Amicyanin is a small bacterial copper protein that carries electrons. The site considered here is made almost entirely of surface loops, where nonpolar side chains mix with polar and acidic ones.

The target sequence: MSISDFKFNPATLTVPVGTTVTWTNKDGEPHIIAAKDGSFHSPGMDTNATYSFTFTTAGSYDYICSIHPFMTGTVVVTK

The starting design, a helical minibinder of 66 residues: SSPYNMSDAEFKRVLRPRLKDEFAEYGVARYMALLASGDEAKLEEYVQARLERHAPLYRAWARSQQ

Predicted starting complex, target first:
């Protein structure tokens, strides 16, 4: 996945349980990956920083950038 | 009254400390390095550039949340 122009790309990603998802910040702005339910939270990500999280439980995980709360994304984890 | 009815200059003034608090809370590396350097002029220049790009998007989002 990538972060650019104040957007998560893709906005919705579907992966099976056990998948490690990696975000790369391609934006010139700092960003954060923060799950709305609190299950994952990155540190501040400068340009070209990466953050990874392994999804071990099926479900739908909505997340935002805490710095830019208008930036939203979803990871759908399937069994 | 709502901060989202202010002038653009007032909105940026209100948003600026919030951005600085977020950058510090989440350890944004360039912000933290500028803080550590003690170069206040460069720190404020960095924050201002982020504010100029951030504010119109955040203001539009905030108005959509009524």
């Amino acid at each position: 996945m990538s972060i650019s122009d104040f957007k998560f790309n893709p906005a919705t990603l579907t992966v099976p349980v056990g998948t490690t998802v990696t975000w790369t910040n391609k934006d010139g702005e700092p960003h954060i990956i923060a799950a709305k339910d609190g299950s994952f939270h990155s540190p501040g990500m400068d340009t070209n920083a990466t953050y990874s999280f392994t999804f071990t439980t099926a479900g739908s995980y909505d997340y935002i950038c805490s710095i830019h709360p208008f930036m939203t994304g979803t990871v759908v984890v399937t069994k | 009254s709502s901060p989202y009815n202010m002038s653009d200059a007032e909105f940026k003034r209100v948003l600026r400390p919030r951005l600085k608090d977020e950058f510090a809370e989440y350890g944004v590396a360039r912000y933290m390095a500028l803080l550590a350097s003690g170069d206040e002029a460069k720190l404020e220049e960095y924050v201002q550039a982020r504010l100029e790009r951030h504010a119109p998007l955040y203001r539009a989002w905030a108005r959509s949340q009524q």

All the complexes were modelled, so structures and binding outcomes alike are predictions rather than measurements. Each variant was built on, and compared with, the best design so far, called the baseline. The first baseline was the starting design, which could not be placed on the target with confidence.

Glu22→Ser + Tyr26→Ala + Tyr58→His was predicted to be deleterious. It shortened two side chains in the binder's first helix and put a smaller, more polar ring in the third. This variant had no reliable placement either, so there were no contacts to explain the result.

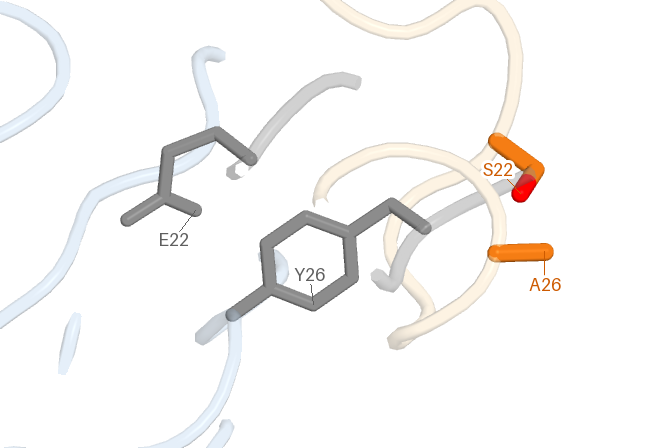
Tyr26→Ala and Glu22→Ser, with the old binder laid onto the new pose; close-ups show old side chains in gray, new ones in orange and target residues in blue, though none is near enough to draw here. The close-ups each come from a single predicted structure, whose polar contacts are dashed; some don't hold up in repeat predictions, and the text doesn't count them.

Glu22→Ser + Phe23→Met + Arg50→Tyr was expected to be a weaker binder. The first helix gave up a negative charge and an aromatic ring, while the third traded a positive charge for a ring. The binding arrangement remained uncertain, and no single mutation could be blamed.

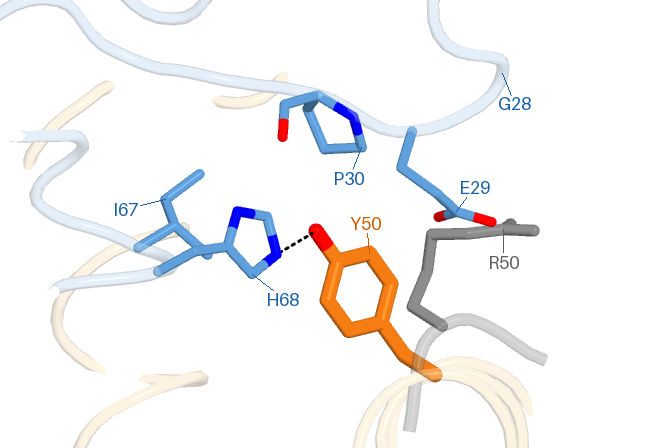
Arg50→Tyr beside the target's Gly28, Glu29, Pro30, Ile67 and His68.

Tyr58→Phe was predicted to be neutral. Removing this hydroxyl from the third helix left a nonpolar ring, which lay against the target's Pro69 and Phe70. Such partners suit phenylalanine chemically, but without an overall gain the starting design remained the baseline.

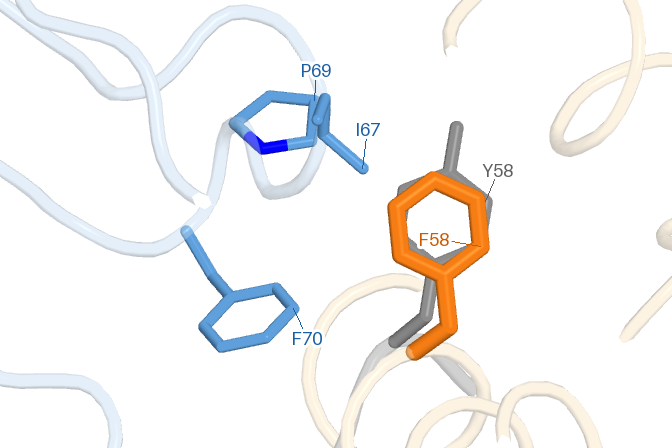
Tyr58→Phe with the target's Ile67, Pro69 and Phe70.

Glu22→Thr + Val28→Trp + Trp61→Phe made no appreciable difference to the prediction. It removed a charge from the first helix, added bulk to the following loop and shrank a ring in the third helix. The model still offered no dependable contacts, and the mutations were dropped.

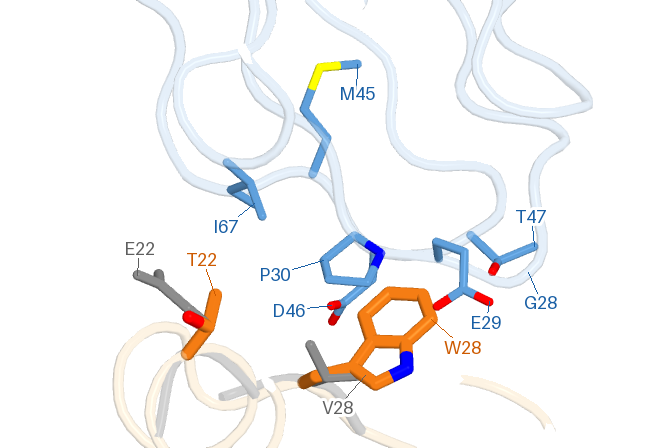
Val28→Trp and Glu22→Thr, with the old binder laid onto the new pose, near target residues including Pro30, Met45, Asp46 and Ile67.

Glu22→Gln was predicted to be beneficial and became the baseline. Where the acid had no definable partner, the similarly sized amide formed a hydrogen bond to the backbone of the target's Ser66. Glutamine is neutral and can donate a hydrogen bond, and either property may have helped. Serine and threonine had also removed the charge without a gain, but they are shorter and came with other mutations.

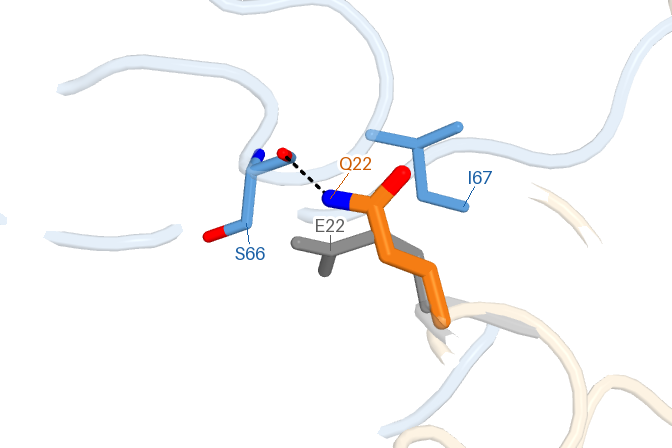
Glu22→Gln next to the target's Ser66 and Ile67.

With Arg53→Asn + His54→Ala, both in the third helix, the modelled interface improved. Asn53 stayed against the target's Phe6 and Glu29, replacing arginine's salt bridge to Glu29 with a hydrogen bond. His54 had touched and hydrogen-bonded to the target's His68, whereas Ala54 rested on Phe6.

Elsewhere, the binder's Tyr58 gained a hydrogen bond to the backbone of target Ile67, while its Tyr26 lost touch with Ile67 and its Gln22 lost the bond to Ser66. Smaller side chains may have let the helix settle differently. Both mutations were carried forward.

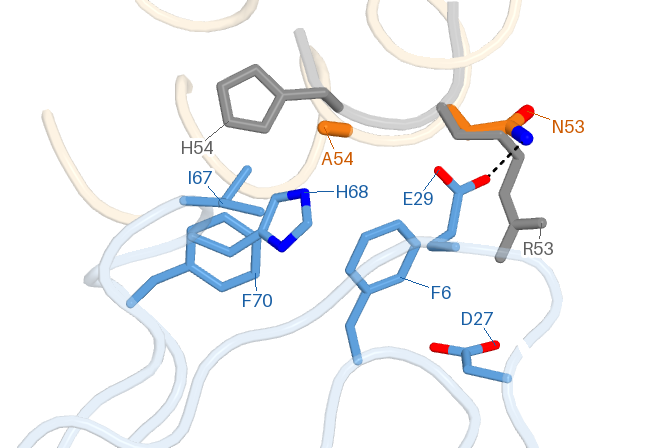
Arg53→Asn and His54→Ala among target residues including Phe6, Glu29, Ile67 and His68.

Tyr26→Thr + Arg50→Tyr + Tyr58→Arg was predicted to be severely damaging, and the binder could no longer be positioned reliably. In the baseline, Tyr26 had covered the target's Ile32, His41 and Ser66 and shared a backbone hydrogen bond with Gly44. Arg50 had met the target's Pro30 and formed a salt bridge with Glu29, while Tyr58 had engaged its Ile67, Pro69 and Phe70. Disturbing these separate patches together was probably too much, although their individual costs were unknown.

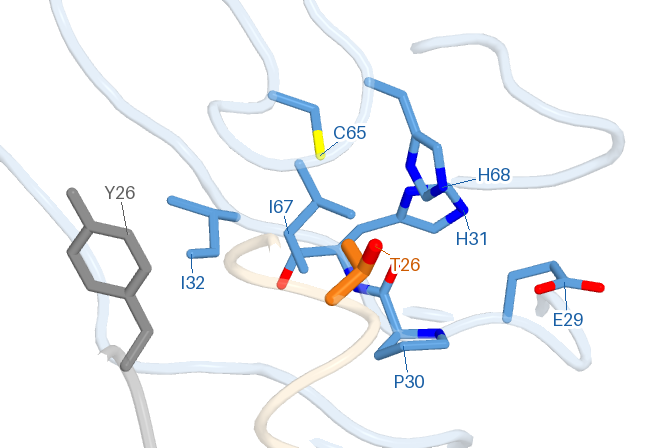
Tyr26→Thr, with the variant laid onto the earlier design's pose, near target residues including Pro30, His31, Ile32 and Ile67.

Asn53→Arg + Tyr58→Val was predicted to be tolerated, leaving the baseline unchanged. Arginine restored the salt bridge to the target's Glu29, while valine reached only Phe70 among tyrosine's former partners. The binder's Gln22 took over from Tyr26 against target Ser66, adding a hydrogen bond, and its Ala54 parted from Phe6. The gains and losses may have cancelled.

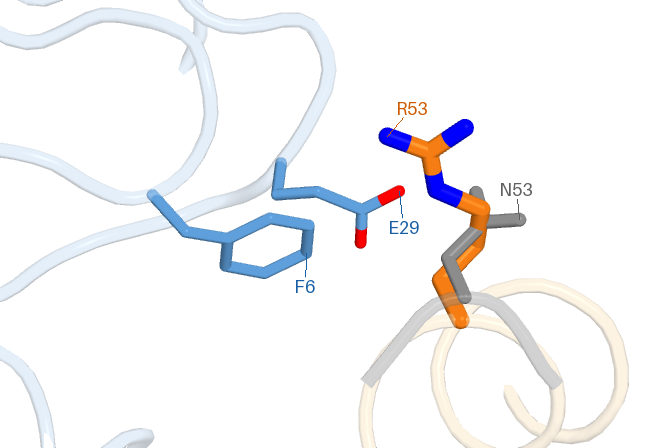
Asn53→Arg with the target's Phe6 and Glu29.

For Ala29→Pro + Tyr58→Lys, the predicted effect was negative. In the second helix, the backbone of Ala29 had hydrogen-bonded to the target's Asp46; proline, which lacks a backbone NH, merely touched it. Lys58 found no lasting partner, abandoning the target's Ile67, Pro69 and Phe70. New hydrogen bonds from the binder's Arg18 and Gln22 to target Ser66 apparently did not compensate.

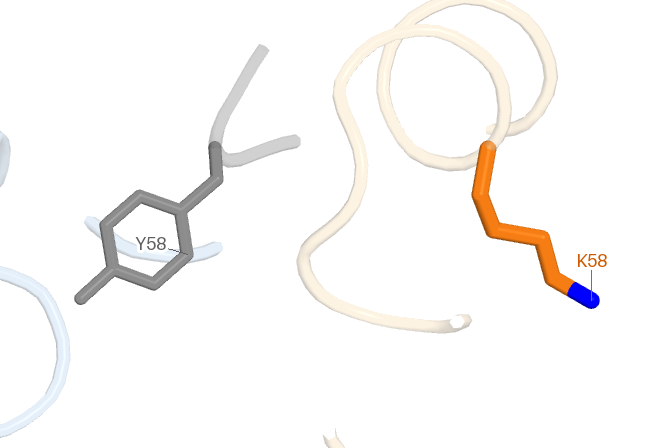
Tyr58→Lys, with the old binder laid onto the new pose and no target residue close enough to draw.

Ala54→Ser + Leu57→Val + Tyr58→Val was expected to be a much weaker binder. Ser54 still met the target's Phe6, and Val57 still met Phe6 and Phe70, but Val58 only grazed Phe70. The binder's Asn53 and Trp61 also lost contact with target Phe6 and Pro69, respectively. Since Val58 had been tolerated in another combination, the likelier problem was cumulative: a thinner, more polar helix face, with adjacent valines that favor helices less than leucine does.

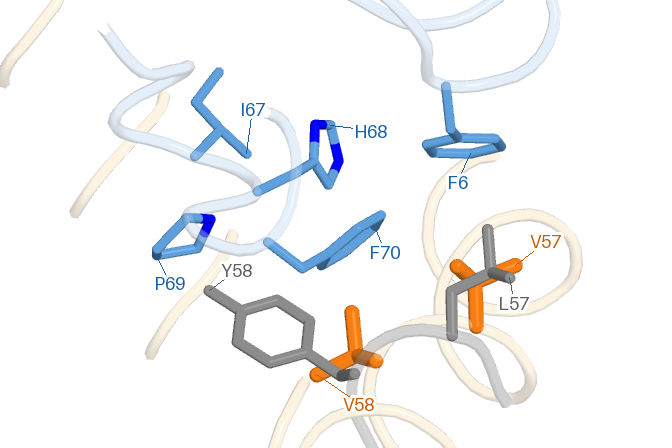
Tyr58→Val and Leu57→Val facing the target's Phe6, Ile67, His68, Pro69 and Phe70.

Glu25→Arg + Tyr58→Phe was predicted to be advantageous, and both mutations joined the baseline. Phe58 gave up the hydrogen bond to target Ile67 but lay against His68 as well as Pro69 and Phe70. Position 25, in the first helix, had no persistent target contact before or after, though reversing its charge might have suited the site's acidic residues from a distance. Tyr58→Phe alone had been neutral in the starting design, so the gain could reflect Arg25, the changed surroundings or both.

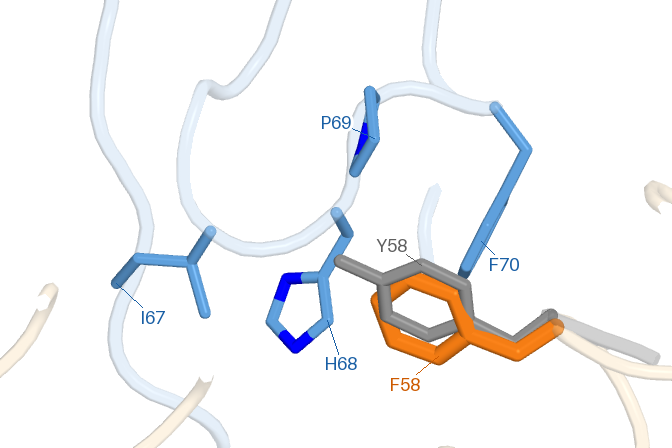
Tyr58→Phe alongside the target's Ile67, His68, Pro69 and Phe70.

Tyr26→Gln + Ala29→Pro + Leu57→Val was predicted to be neutral and was not kept. Gln26 preserved the contact with target Ile32 and the backbone bond to Gly44, and it hydrogen-bonded to His41 where tyrosine had leaned on it. Pro29 lost the bond to target Asp46 but touched both Asp46 and Gly44. Val57 retained leucine's partners, although the binder's Trp61 left Pro69. Pro29 and Val57 were therefore not harmful in every setting.

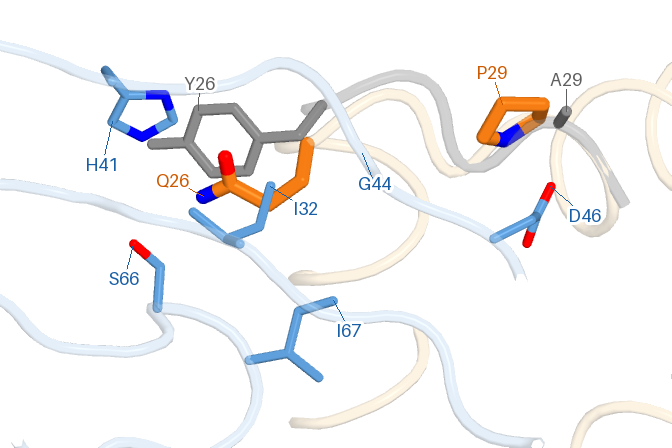
Tyr26→Gln and Ala29→Pro with target residues including Ile32, His41, Gly44 and Asp46.

With Val28→Trp + Tyr46→Trp, the modelled interface deteriorated sharply. In the binder's loop, Val28 had touched only the target's Pro30, whereas tryptophan also spread across His31, Ile32, Gly44, Met45, Asp46 and Ile67. In the third helix, Trp46 pressed on target Pro30, which tyrosine had only brushed.

However, the backbone hydrogen bonds from binder Tyr26 to target Gly44 and from binder Arg30 to target Asp46 disappeared. The added bulk plausibly wedged the chains apart there, a cost that broader side-chain contact could not repay.

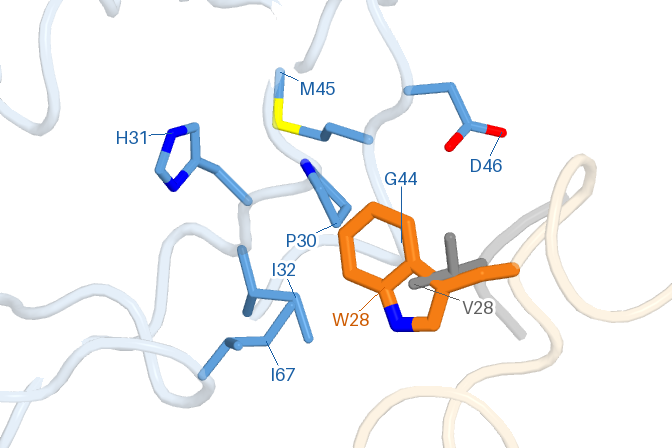
Val28→Trp amid the target's Pro30, His31, Ile32, Gly44, Met45, Asp46 and Ile67.

Phe23→Leu + Val28→Ala + Leu57→Met was expected to be a stronger binder and became the baseline. Leu23, in the first helix, kept phenylalanine's contacts with the target's Pro30 and Ile67. Ala28 met target Gly44 instead of Pro30, and Met57 kept target Phe6 while exchanging Phe70 for Asp5.

The binder's Leu15 and Leu19 now reached Ile67, with Leu15 also touching His68, although its Gln22 left Ile67 and its Phe58 left His68 and Pro69. Trimming positions 23 and 28 may have allowed the first helix to seat its leucines, but none of these mutations was tested alone.

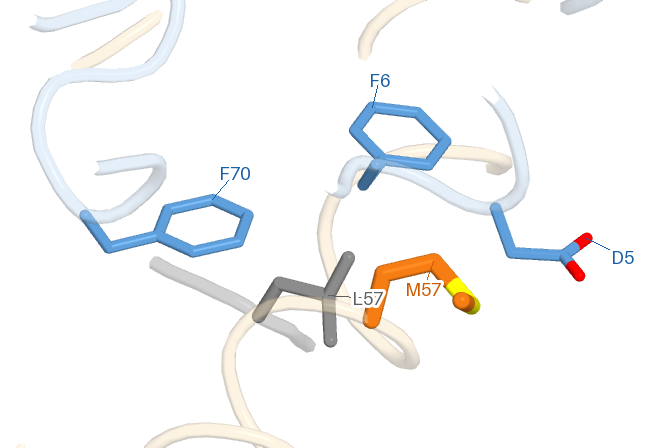
Leu57→Met near the target's Asp5, Phe6 and Phe70.

Leu15→Tyr + Met57→Gln was predicted to be deleterious. Tyr15 lay on the target's Pro69 instead of Ile67 and His68, and the binder's Leu19 lost Ile67 too. Gln57 touched target Phe6 and Phe70 rather than Asp5 and Phe6. Losing the leucine cover over Ile67 was a plausible cause, as was placing a polar amide against aromatic rings.

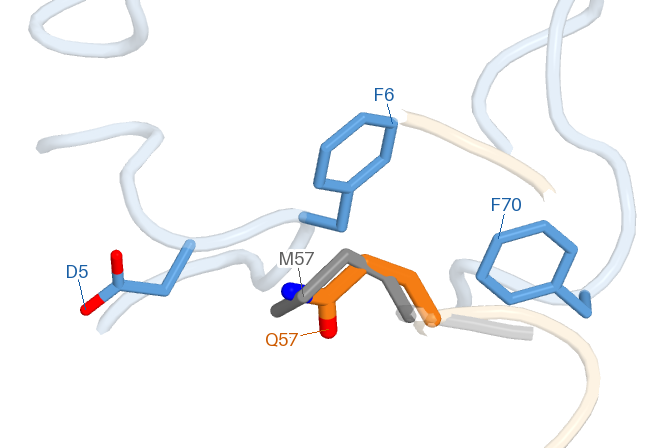
Met57→Gln beside the target's Asp5, Phe6 and Phe70.

Ala28→Thr was predicted to be tolerated but did not replace the baseline. Threonine kept the contact with target Gly44, extended it to Met45 and Asp46, and hydrogen-bonded to Asp46. The binder's Gly27 gained a backbone bond to Gly44, and its Gln22 returned to Ile67. These added contacts did not explain the lack of improvement, though burying polar groups does cost them their bonds to water.

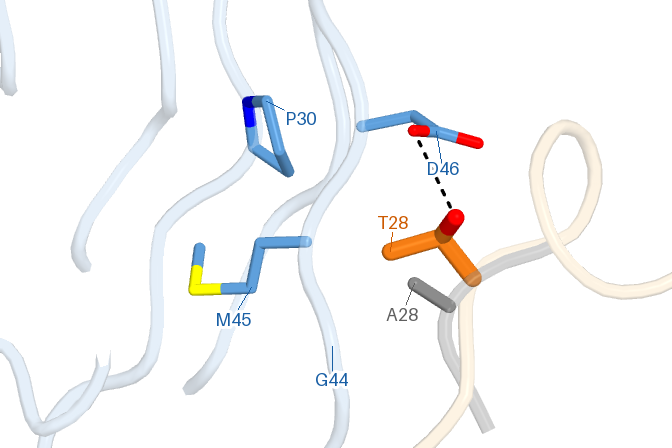
Ala28→Thr with the target's Pro30, Gly44, Met45 and Asp46.

The best design overall carried Glu22→Gln + Phe23→Leu + Glu25→Arg + Val28→Ala + Arg53→Asn + His54→Ala + Leu57→Met + Tyr58→Phe. It had a confidently modelled interface and was expected to be a far stronger binder than the starting design.

Its sequence: SSPYNMSDAEFKRVLRPRLKDQLARYGAARYMALLASGDEAKLEEYVQARLENAAPMFRAWARSQQ

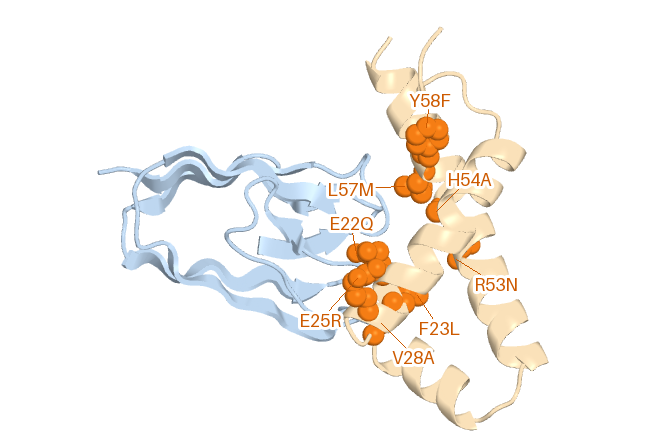
The whole final complex, with the target in pale blue, the binder in pale orange and side chains that differ from the start as orange spheres.

Taken together, the predictions favored nonpolar cover for the target's Phe6, Pro30 and the loop from Ile67 to Phe70. The binder supplied leucines at 15, 19 and 23 around Ile67, aromatic rings at 11, 58 and 61 against Phe70, and a small Ala54 and flexible Met57 on Phe6.

They also favored polar partners around that core. Neutral glutamine at binder position 22, the only mutation predicted to help on its own, joined Arg18 in hydrogen-bonding to target Ser66. The binder's Arg50 formed a salt bridge with target Glu29, supported by Asn53. Backbone hydrogen bonds tied binder position 26 to target Gly44, and positions 29 and 30 to target Asp46, with a modest alanine or threonine at 28.

The predictions disfavored combinations that put tryptophans at binder positions 28 and 46, placed a charge at 58, thinned the nonpolar face at 54, 57 and 58 together, or drew the leucines away from target Ile67. Those warnings all came from grouped mutations. The preferred pattern was snug nonpolar packing that left the backbone hydrogen bonds room to form.